Student: The target is ribosomal protein S18-alanine N-acetyltransferase from Christensenella, possibly just one domain. The site spans a helix, strands and loops, mixing hydrophobic and charged side chains.

Target sequence: MRALSDVVIRRAERGDLEDIHYCENSSFDLPWSYAMLYDDIIENDNTVYLVVEKDGTIIGYGGMWIILDEAHITNVCILPAYRGRGYAYALMKELNRAAKEHGADAMSLEVRVSNKAALRLYKKCGFSIHGIRKRYYSNNGEDAYVMWTERGPGLEAL

Starting minibinder, 63 residues: MLEGYTEEEEMEAFDELAKTHPKFRKLLKFLKRIQKSGDWYPPQVAEYARLVRRAYLKILAAR

This is the structural model for those sequences.
């Protein structure tokens, strides 16, 4: 009994880009530019991007690169006012489903070591910490955890 | 920059990958454009280059 019935999670479209950019700027200290979002969402054939739509409003988005048998999450965010309601988890489930459909059997991501809420979410989704990329984030020199699901079973567990 | 590779060697490997796997052609064009611009880019772009190189090595290993 999830709150999935009150949102639509669907493929991102060109008309969503301003709202996606707003979500990005509202969530990250080093947000992607509009041009980079356009390139990766519209022009990159190796990606899947989804939006979370509630009552006609885009409240979040997430995306990933599909590279052979792996899916690598780029960004996942929900607008601050909509956090804590299970929407990010629902988005992660749909990304996992899309990854399987594209032949991936594992997912990965990078996350700030300080981002405890995202770490809790990703652990709930079956990710575990596999390493650290030192000074990954240029704005403050913060490290990133590298997180992976287990091959096969991890993706199936979502 | 990938460990053990110069930027030129990395670009040559990407060009060879694009010949055998045309679906990477737009991605490699994007990466080349970002590298030439000198503009700031998010750290995920550098990670993308590493992941593509890793995919290339997996293809070689499967032979």
């Amino acid at each position: 009994m999830r709150a999935l019935s009150d949102v639509v999670i669907r493929r991102a479209e060109r008309g969503d880009l301003e709202d996606i950019h707003y979500c990005e700027n509202s969530s990250f200290d080093l947000p992607w530019s509009y041009a980079m979002l356009y390139d990766d969402i519209i022009e990159n054939d190796n990606t899947v991007y989804l939006v979370v739509e509630k009552d006609g409003t885009i409240i979040g988005y997430g995306g990933m690169w599909i590279i052979l048998d792996e899916a690598h999450i780029t960004n996942v965010c929900i607008l601050p006012a909509y956090r804590g309601r299970g929407y990010a988890y629902a988005l992660m489930k749909e990304l996992n489903r899309a990854a399987k459909e594209h032949g991936a059997d594992a997912m990965s991501l990078e996350v700030r070591v300080s981002n405890k809420a995202a770490l809790r979410l990703y652990k709930k989704c079956g990710f575990s910490i596999h390493g650290i990329r030192k000074r990954y984030y240029s704005n403050n020199g913060e490290d990133a955890y590298v997180m992976w699901t287990e091959r096969g079973p991890g993706l199936e567990a979502l | 920059m990938l460990e053990g590779y110069t930027e030129e060697e990395e670009m040559e490997a990407f060009d060879e990958l694009a010949k055998t796997h045309p679906k990477f052609r737009k991605l490699l064009k994007f990466l080349k454009r970002i590298q030439k611009s000198g503009d700031w880019y998010p750290p995920q772009v550098a990670e993308y280059a590493r992941l593509v190189r890793r995919a290339y090595l997996k293809i070689l290993a499967a032979r």

Tutor: All structures and binding effects here are computed, not measured. Each round modifies the incumbent, the best binder so far.

Student: Round one is R54→P in binder helix 3, where arginine salt-bridges target E70 and touches W148. Would you expect that to destabilise the complex?

Tutor: Yes, it is likely destabilised. No reliable pose emerges, but proline cannot form that bridge and probably disrupts the helix.

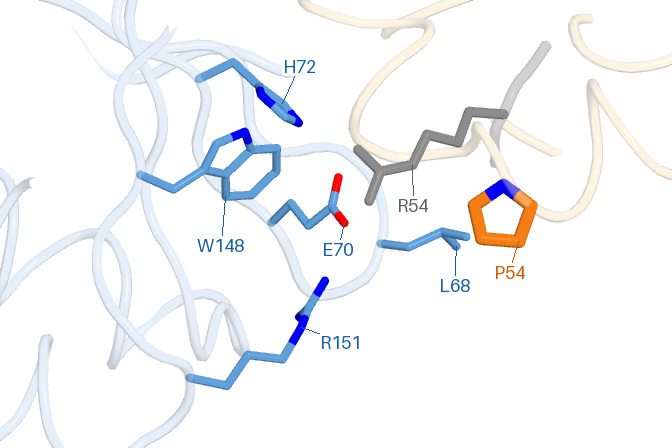
R54→P overlaid on the earlier pose, with the old side chain gray, the new orange, and target residues, including E70 and W148, blue. Only one of the repeated predictions is pictured each time, with dashes for its possible hydrogen bonds; a bond that most other predictions lack is treated as absent in the text.

Student: Next come P42→W, Y48→I and R50→W. P42 touches target W32 and M36, Y48 meets target N44, W65 and I67, and R50 lies near target R133. How does binding fare?

Tutor: Predicted binding is impaired. The pose is uncertain, and no single substitution can be blamed.

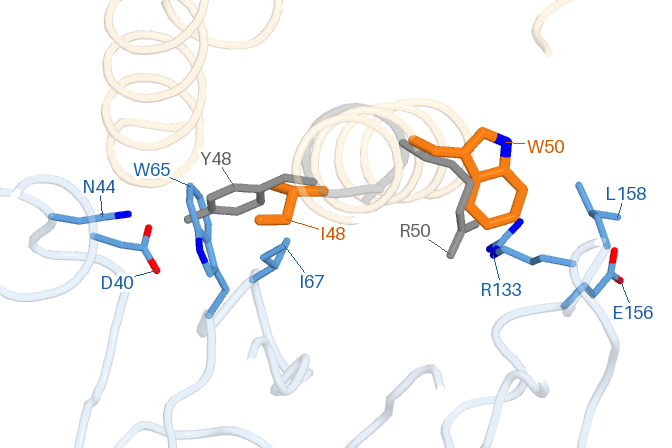
Y48→I and R50→W, with target N44, W65, I67 and R133.

Student: In helix 2, F24 touches target I67, F30 touches target D39, and I34 has no steady partner. Does F24→Y with F30→Y and I34→A at least match the incumbent?

Tutor: No, it is predicted to fall short. Without a dependable pose, the cause stays open.

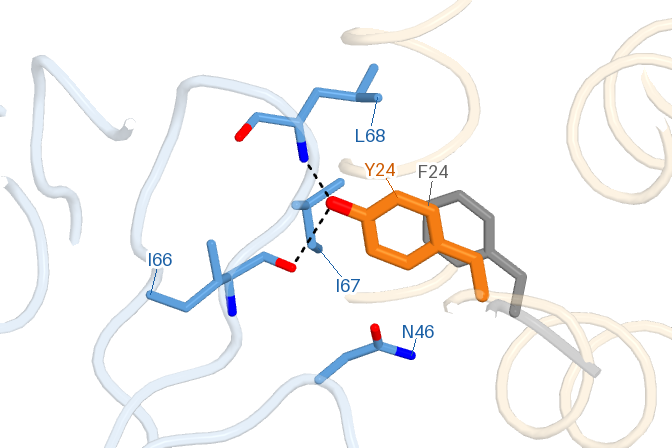
F24→Y, with target N46, I67 and L68.

Student: E16, in helix 1, has no steady target contact. Should E16→R bind worse?

Tutor: No, predicted binding is about the same, though the pose is uncertain. The starting design remains the incumbent.

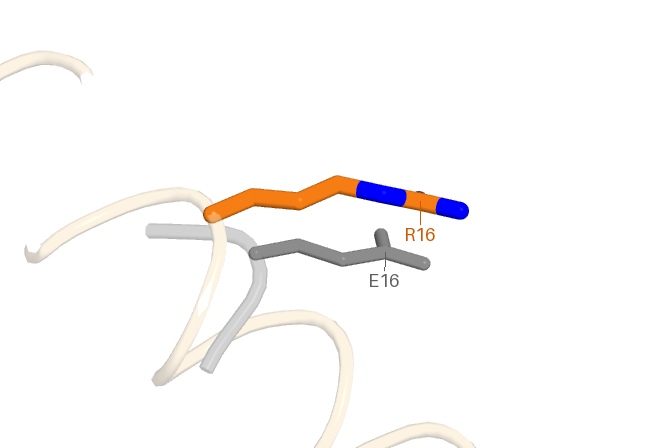
E16→R, with no target residue close enough to draw.

Student: Binder loop residue Y41 only grazes target M36. Would Y41→K destabilise the complex?

Tutor: No, it is likely greatly stabilised, and this becomes the incumbent. K41 finds no steady partner, but the pose shifts. Binder L27 gains target N46 and I67, and F30 gains target E43, while binder K23, F24 and K26 lose contacts. The benefit may come from this repositioning.

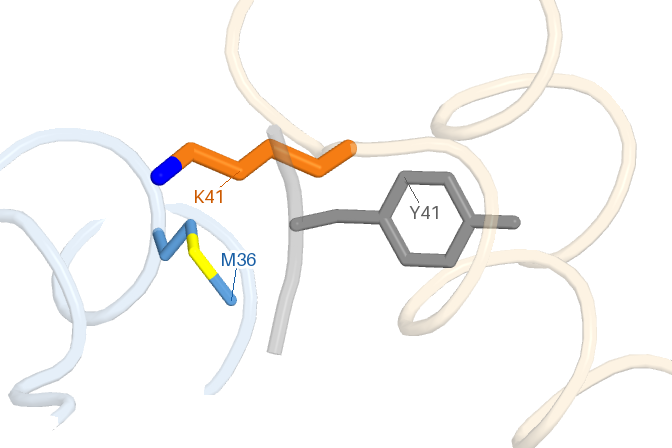
Y41→K, with target M36.

Student: Binder loop residue W40 now nestles among target W32, M36, D39, D40 and W65, hydrogen-bonding to that D39. Characterise the outcome of W40→I.

Tutor: Impaired binding is predicted. Isoleucine holds no steady contact, probably lacking the reach of tryptophan's broad ring.

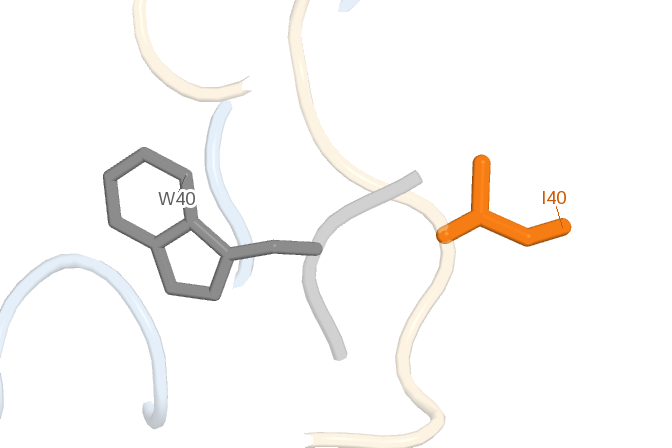
W40→I, with the old binder overlaid on the new pose and no target residue close enough to draw.

Student: I need something at least as good as the incumbent. Does W40→Y, in that same pocket, qualify?

Tutor: No, it is predicted to fall far short. Tyrosine keeps only target M36, suggesting that tryptophan's shape and hydrogen bond matter beyond aromaticity. The contacts don't explain why it fares worse than isoleucine.

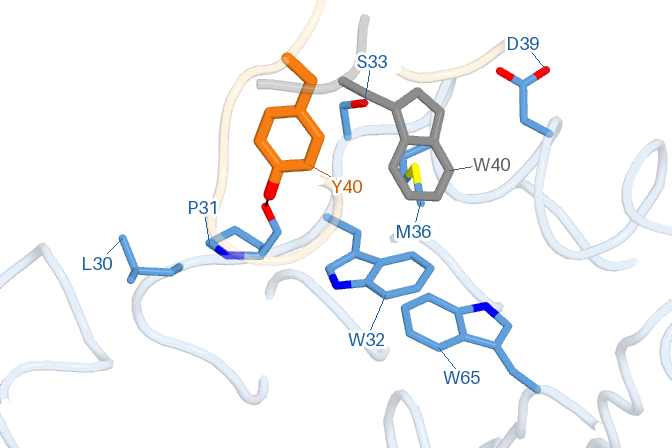
W40→Y, with target W32, M36, D39 and W65.

Student: R33, in helix 2, salt-bridges target D39 and touches E43. Should R33→K bind worse?

Tutor: No, about the same is expected, so arginine stays. Lysine keeps both partners, suggesting that either positive side chain suits this acidic patch.

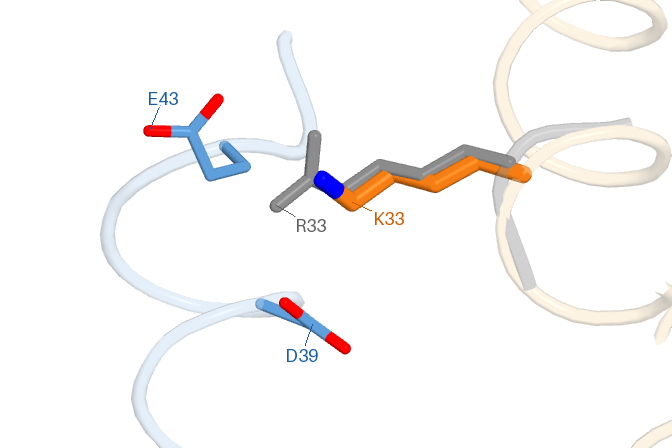
R33→K, with target D39 and E43.

Student: A55, in helix 3, rests against target L68. Would A55→V destabilise the complex?

Tutor: Yes, likely by a large margin. Valine touches both target I67 and L68, but its branched side chain may crowd a close fit, and it favors helices less.

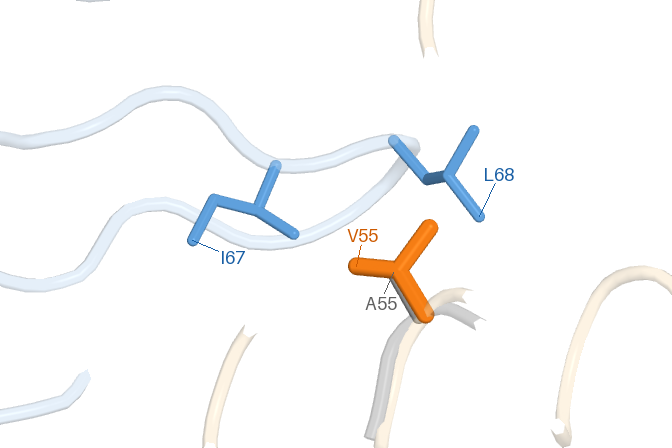
A55→V, with target I67 and L68.

Student: F30 touches target D39, D40, E43 and N44; L51 touches target W65, I67 and H72; I59 touches target L68. What follows from F30→K, L51→Q and I59→W together?

Tutor: Severely impaired binding is predicted, with no trustworthy pose. Lost hydrophobic packing is plausible, but the three effects cannot be separated.

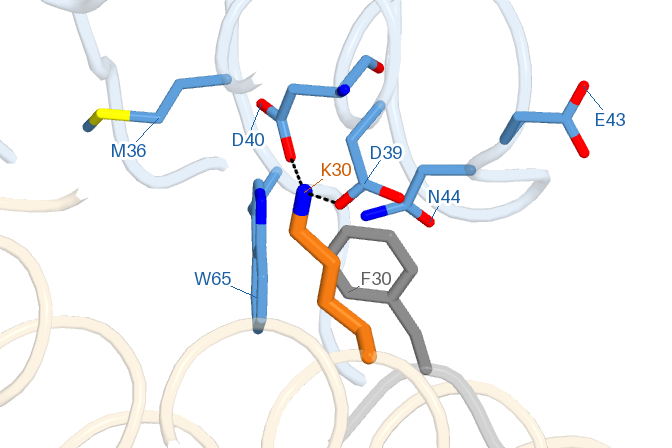
F30→K, with target D39, D40, E43 and N44.

Student: Y48, in helix 3, leans on target W65. Does Y48→W measure up to the incumbent?

Tutor: Yes, it is predicted to match it, without replacing it. Tryptophan keeps target W65 and adds N46 and I67, so extra contact need not help.

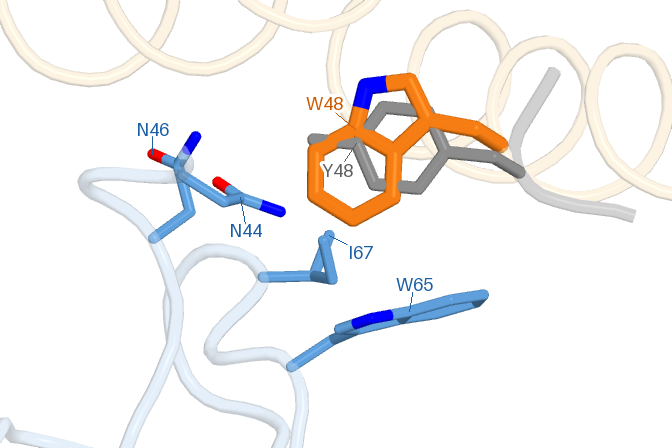
Y48→W, with target N46, W65 and I67.

Student: Should F30→L alone bind worse? It replaces the ring lying against target D39, D40, E43 and N44.

Tutor: Yes, predicted binding is far worse. Leucine merely brushes target N44, and binder L27, R33 and W40 also lose contacts. The flat ring probably helps seat this whole region.

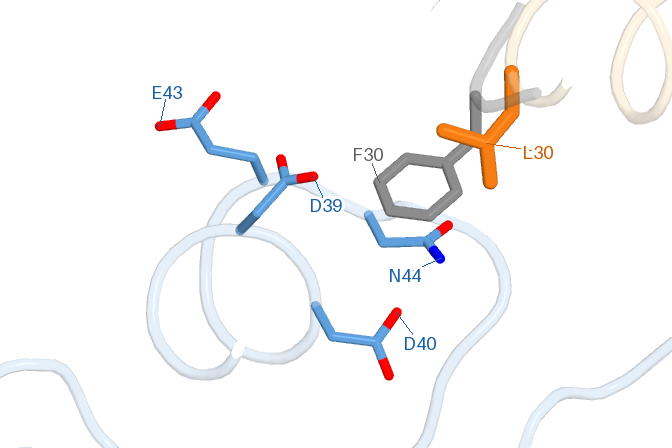
F30→L, with target D39, D40, E43 and N44.

Student: L51, in helix 3, sits against target W65, I67 and H72. Would L51→M destabilise the complex?

Tutor: No, stability likely stays about the same. Flexible, hydrophobic methionine keeps those partners, apparently filling similar space. Leucine is retained.

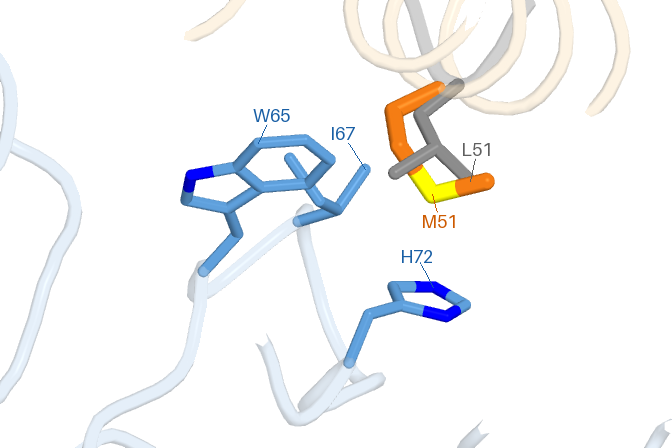
L51→M, with target W65, I67 and H72.

Student: Characterise W40→A, which removes the ring from the pocket around target W32, M36 and W65.

Tutor: Modelled binding is impaired. Alanine has no steady contact. Binder P42, P43 and Q44 gain some, apparently too little to replace tryptophan.

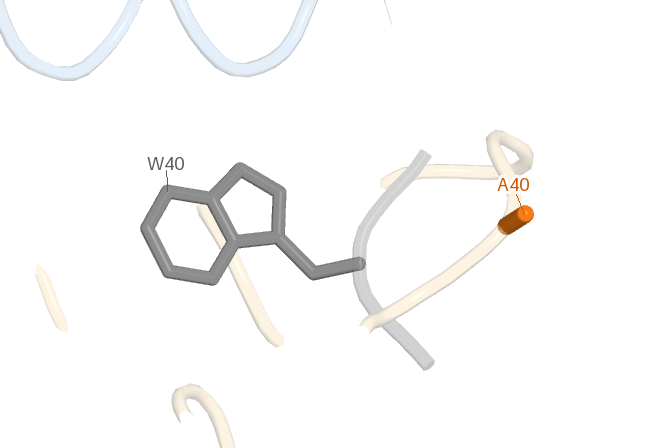
W40→A, with the old binder overlaid on the new pose and no target residue close enough to draw.

Student: L27 touches target N46 and I67, P43 has no steady partner, and E47 touches target W65 near E110. Does L27→V with P43→Q and E47→R clear the incumbent's bar?

Tutor: Yes, it is predicted to surpass it, and all three carry forward. V27 keeps the same partners, and Q43 reaches target Y136. R47 keeps target W65, salt-bridges E110 and hydrogen-bonds to the I73 backbone. Turning repulsion into attraction plausibly helps, though no variant isolates it.

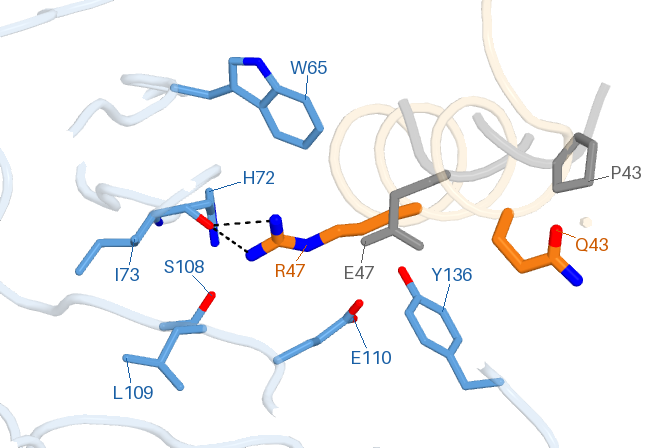
E47→R and P43→Q, with target W65, I73, E110 and Y136.

Student: Now F30 touches target D39 and N44, R50 bridges to target E110 beside R133, and R54 meets target E70 and W148. Should F30→L, R50→L and R54→M together bind worse?

Tutor: Yes, far worse binding is expected. L30 keeps only target N44, L50 skims target R133, and M54 has no steady partner. Lost salt bridges may contribute, but F30→L was already costly alone.

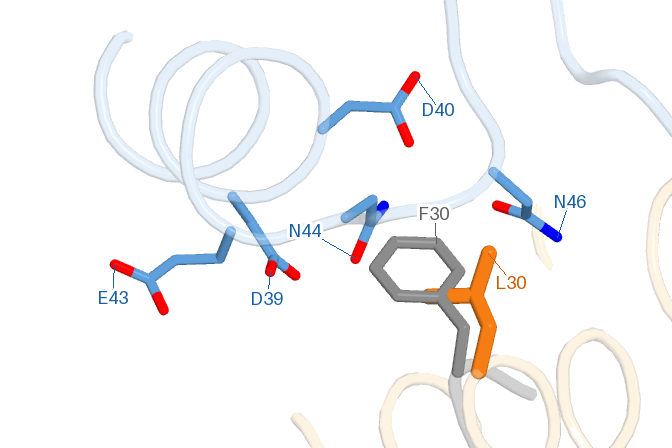
F30→L, with target D39 and N44.

Student: Q44, in helix 3, touches target M36. Would Q44→Y destabilise the complex?

Tutor: No, stability is likely little changed, so glutamine stays. Tyrosine adds target W32 and a hydrogen bond to the target's L30 backbone, without evident benefit.

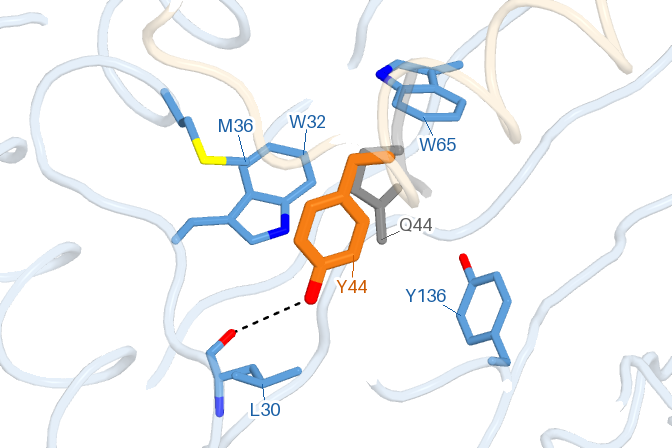
Q44→Y, with target L30, W32 and M36.

Student: L51 meets target W65, I67 and H72; R54 meets target E70 and W148; A55 meets target L68. Characterise L51→Y, R54→Y and A55→Y together.

Tutor: Computed binding is greatly impaired. Y51 hydrogen-bonds to target E110 but loses I67, Y54 trades the target E70 salt bridge for a hydrogen bond, and Y55 adds target I67. Together, the rings may be too bulky.

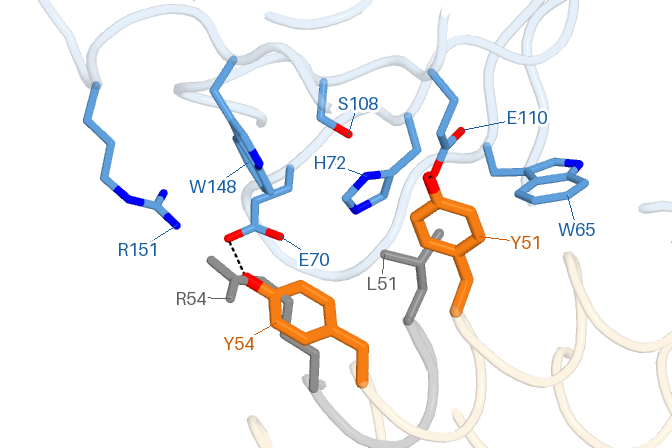
L51→Y and R54→Y, with target W65, E70, H72 and E110.

Student: Does F30→L with L51→F and I59→V at least equal the incumbent? F30 touches target D39 and N44, L51 the target's W65 patch, and I59 target L68.

Tutor: No, it is predicted to fall far below it. F51 adds target W148, but L30 keeps only target N44, and V59 scarcely reaches target L68. F30→L could account for the drop, so the others cannot be judged.

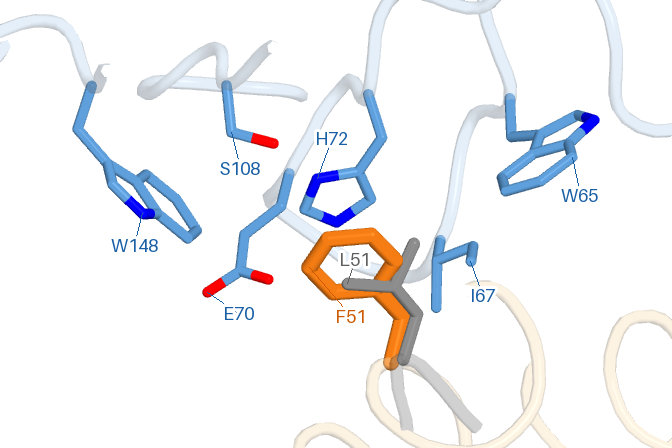
L51→F, with target W65, I67, H72 and W148.

Student: Which design is best overall?

Tutor: The one carrying Y41→K, L27→V, P43→Q and E47→R. It has a confidently modelled interface and is predicted to bind far better than the start.

Its sequence: MLEGYTEEEEMEAFDELAKTHPKFRKVLKFLKRIQKSGDWKPQQVARYARLVRRAYLKILAAR

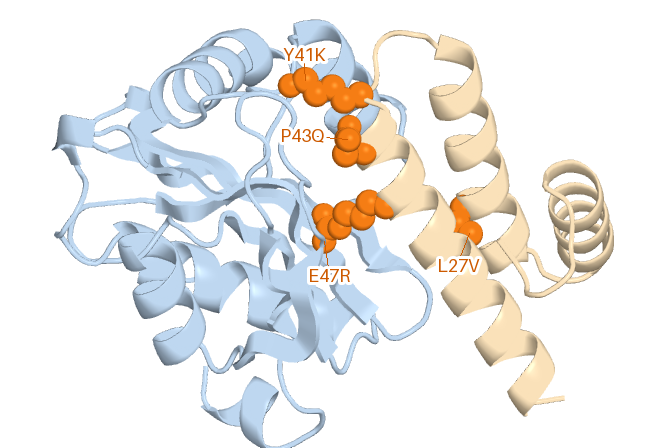
The final complex, with the target pale blue, the binder pale orange, and side chains differing from the start as orange spheres.

Student: What does this target want from a binder?

Tutor: The predictions favor two aromatic anchors: W40 among target W32, M36 and W65, and F30 against the target's acidic helix. Along target W65, I67 and L68, they favor leucine or methionine at binder position 51 and little alanine at 55. Lysine beats tyrosine at 41, perhaps by changing the pose.

The favored design also meets the target's acids with positive charge: arginine or lysine at 33 for target D39, R47 and R50 for target E110, and R54 and K58 around target E70, though these bridges' individual contributions remain uncertain. Larger rings at binder positions 44 and 48 bring no clear gain. The predictions argue against shrinking either anchor, enlarging A55, or putting proline at 54.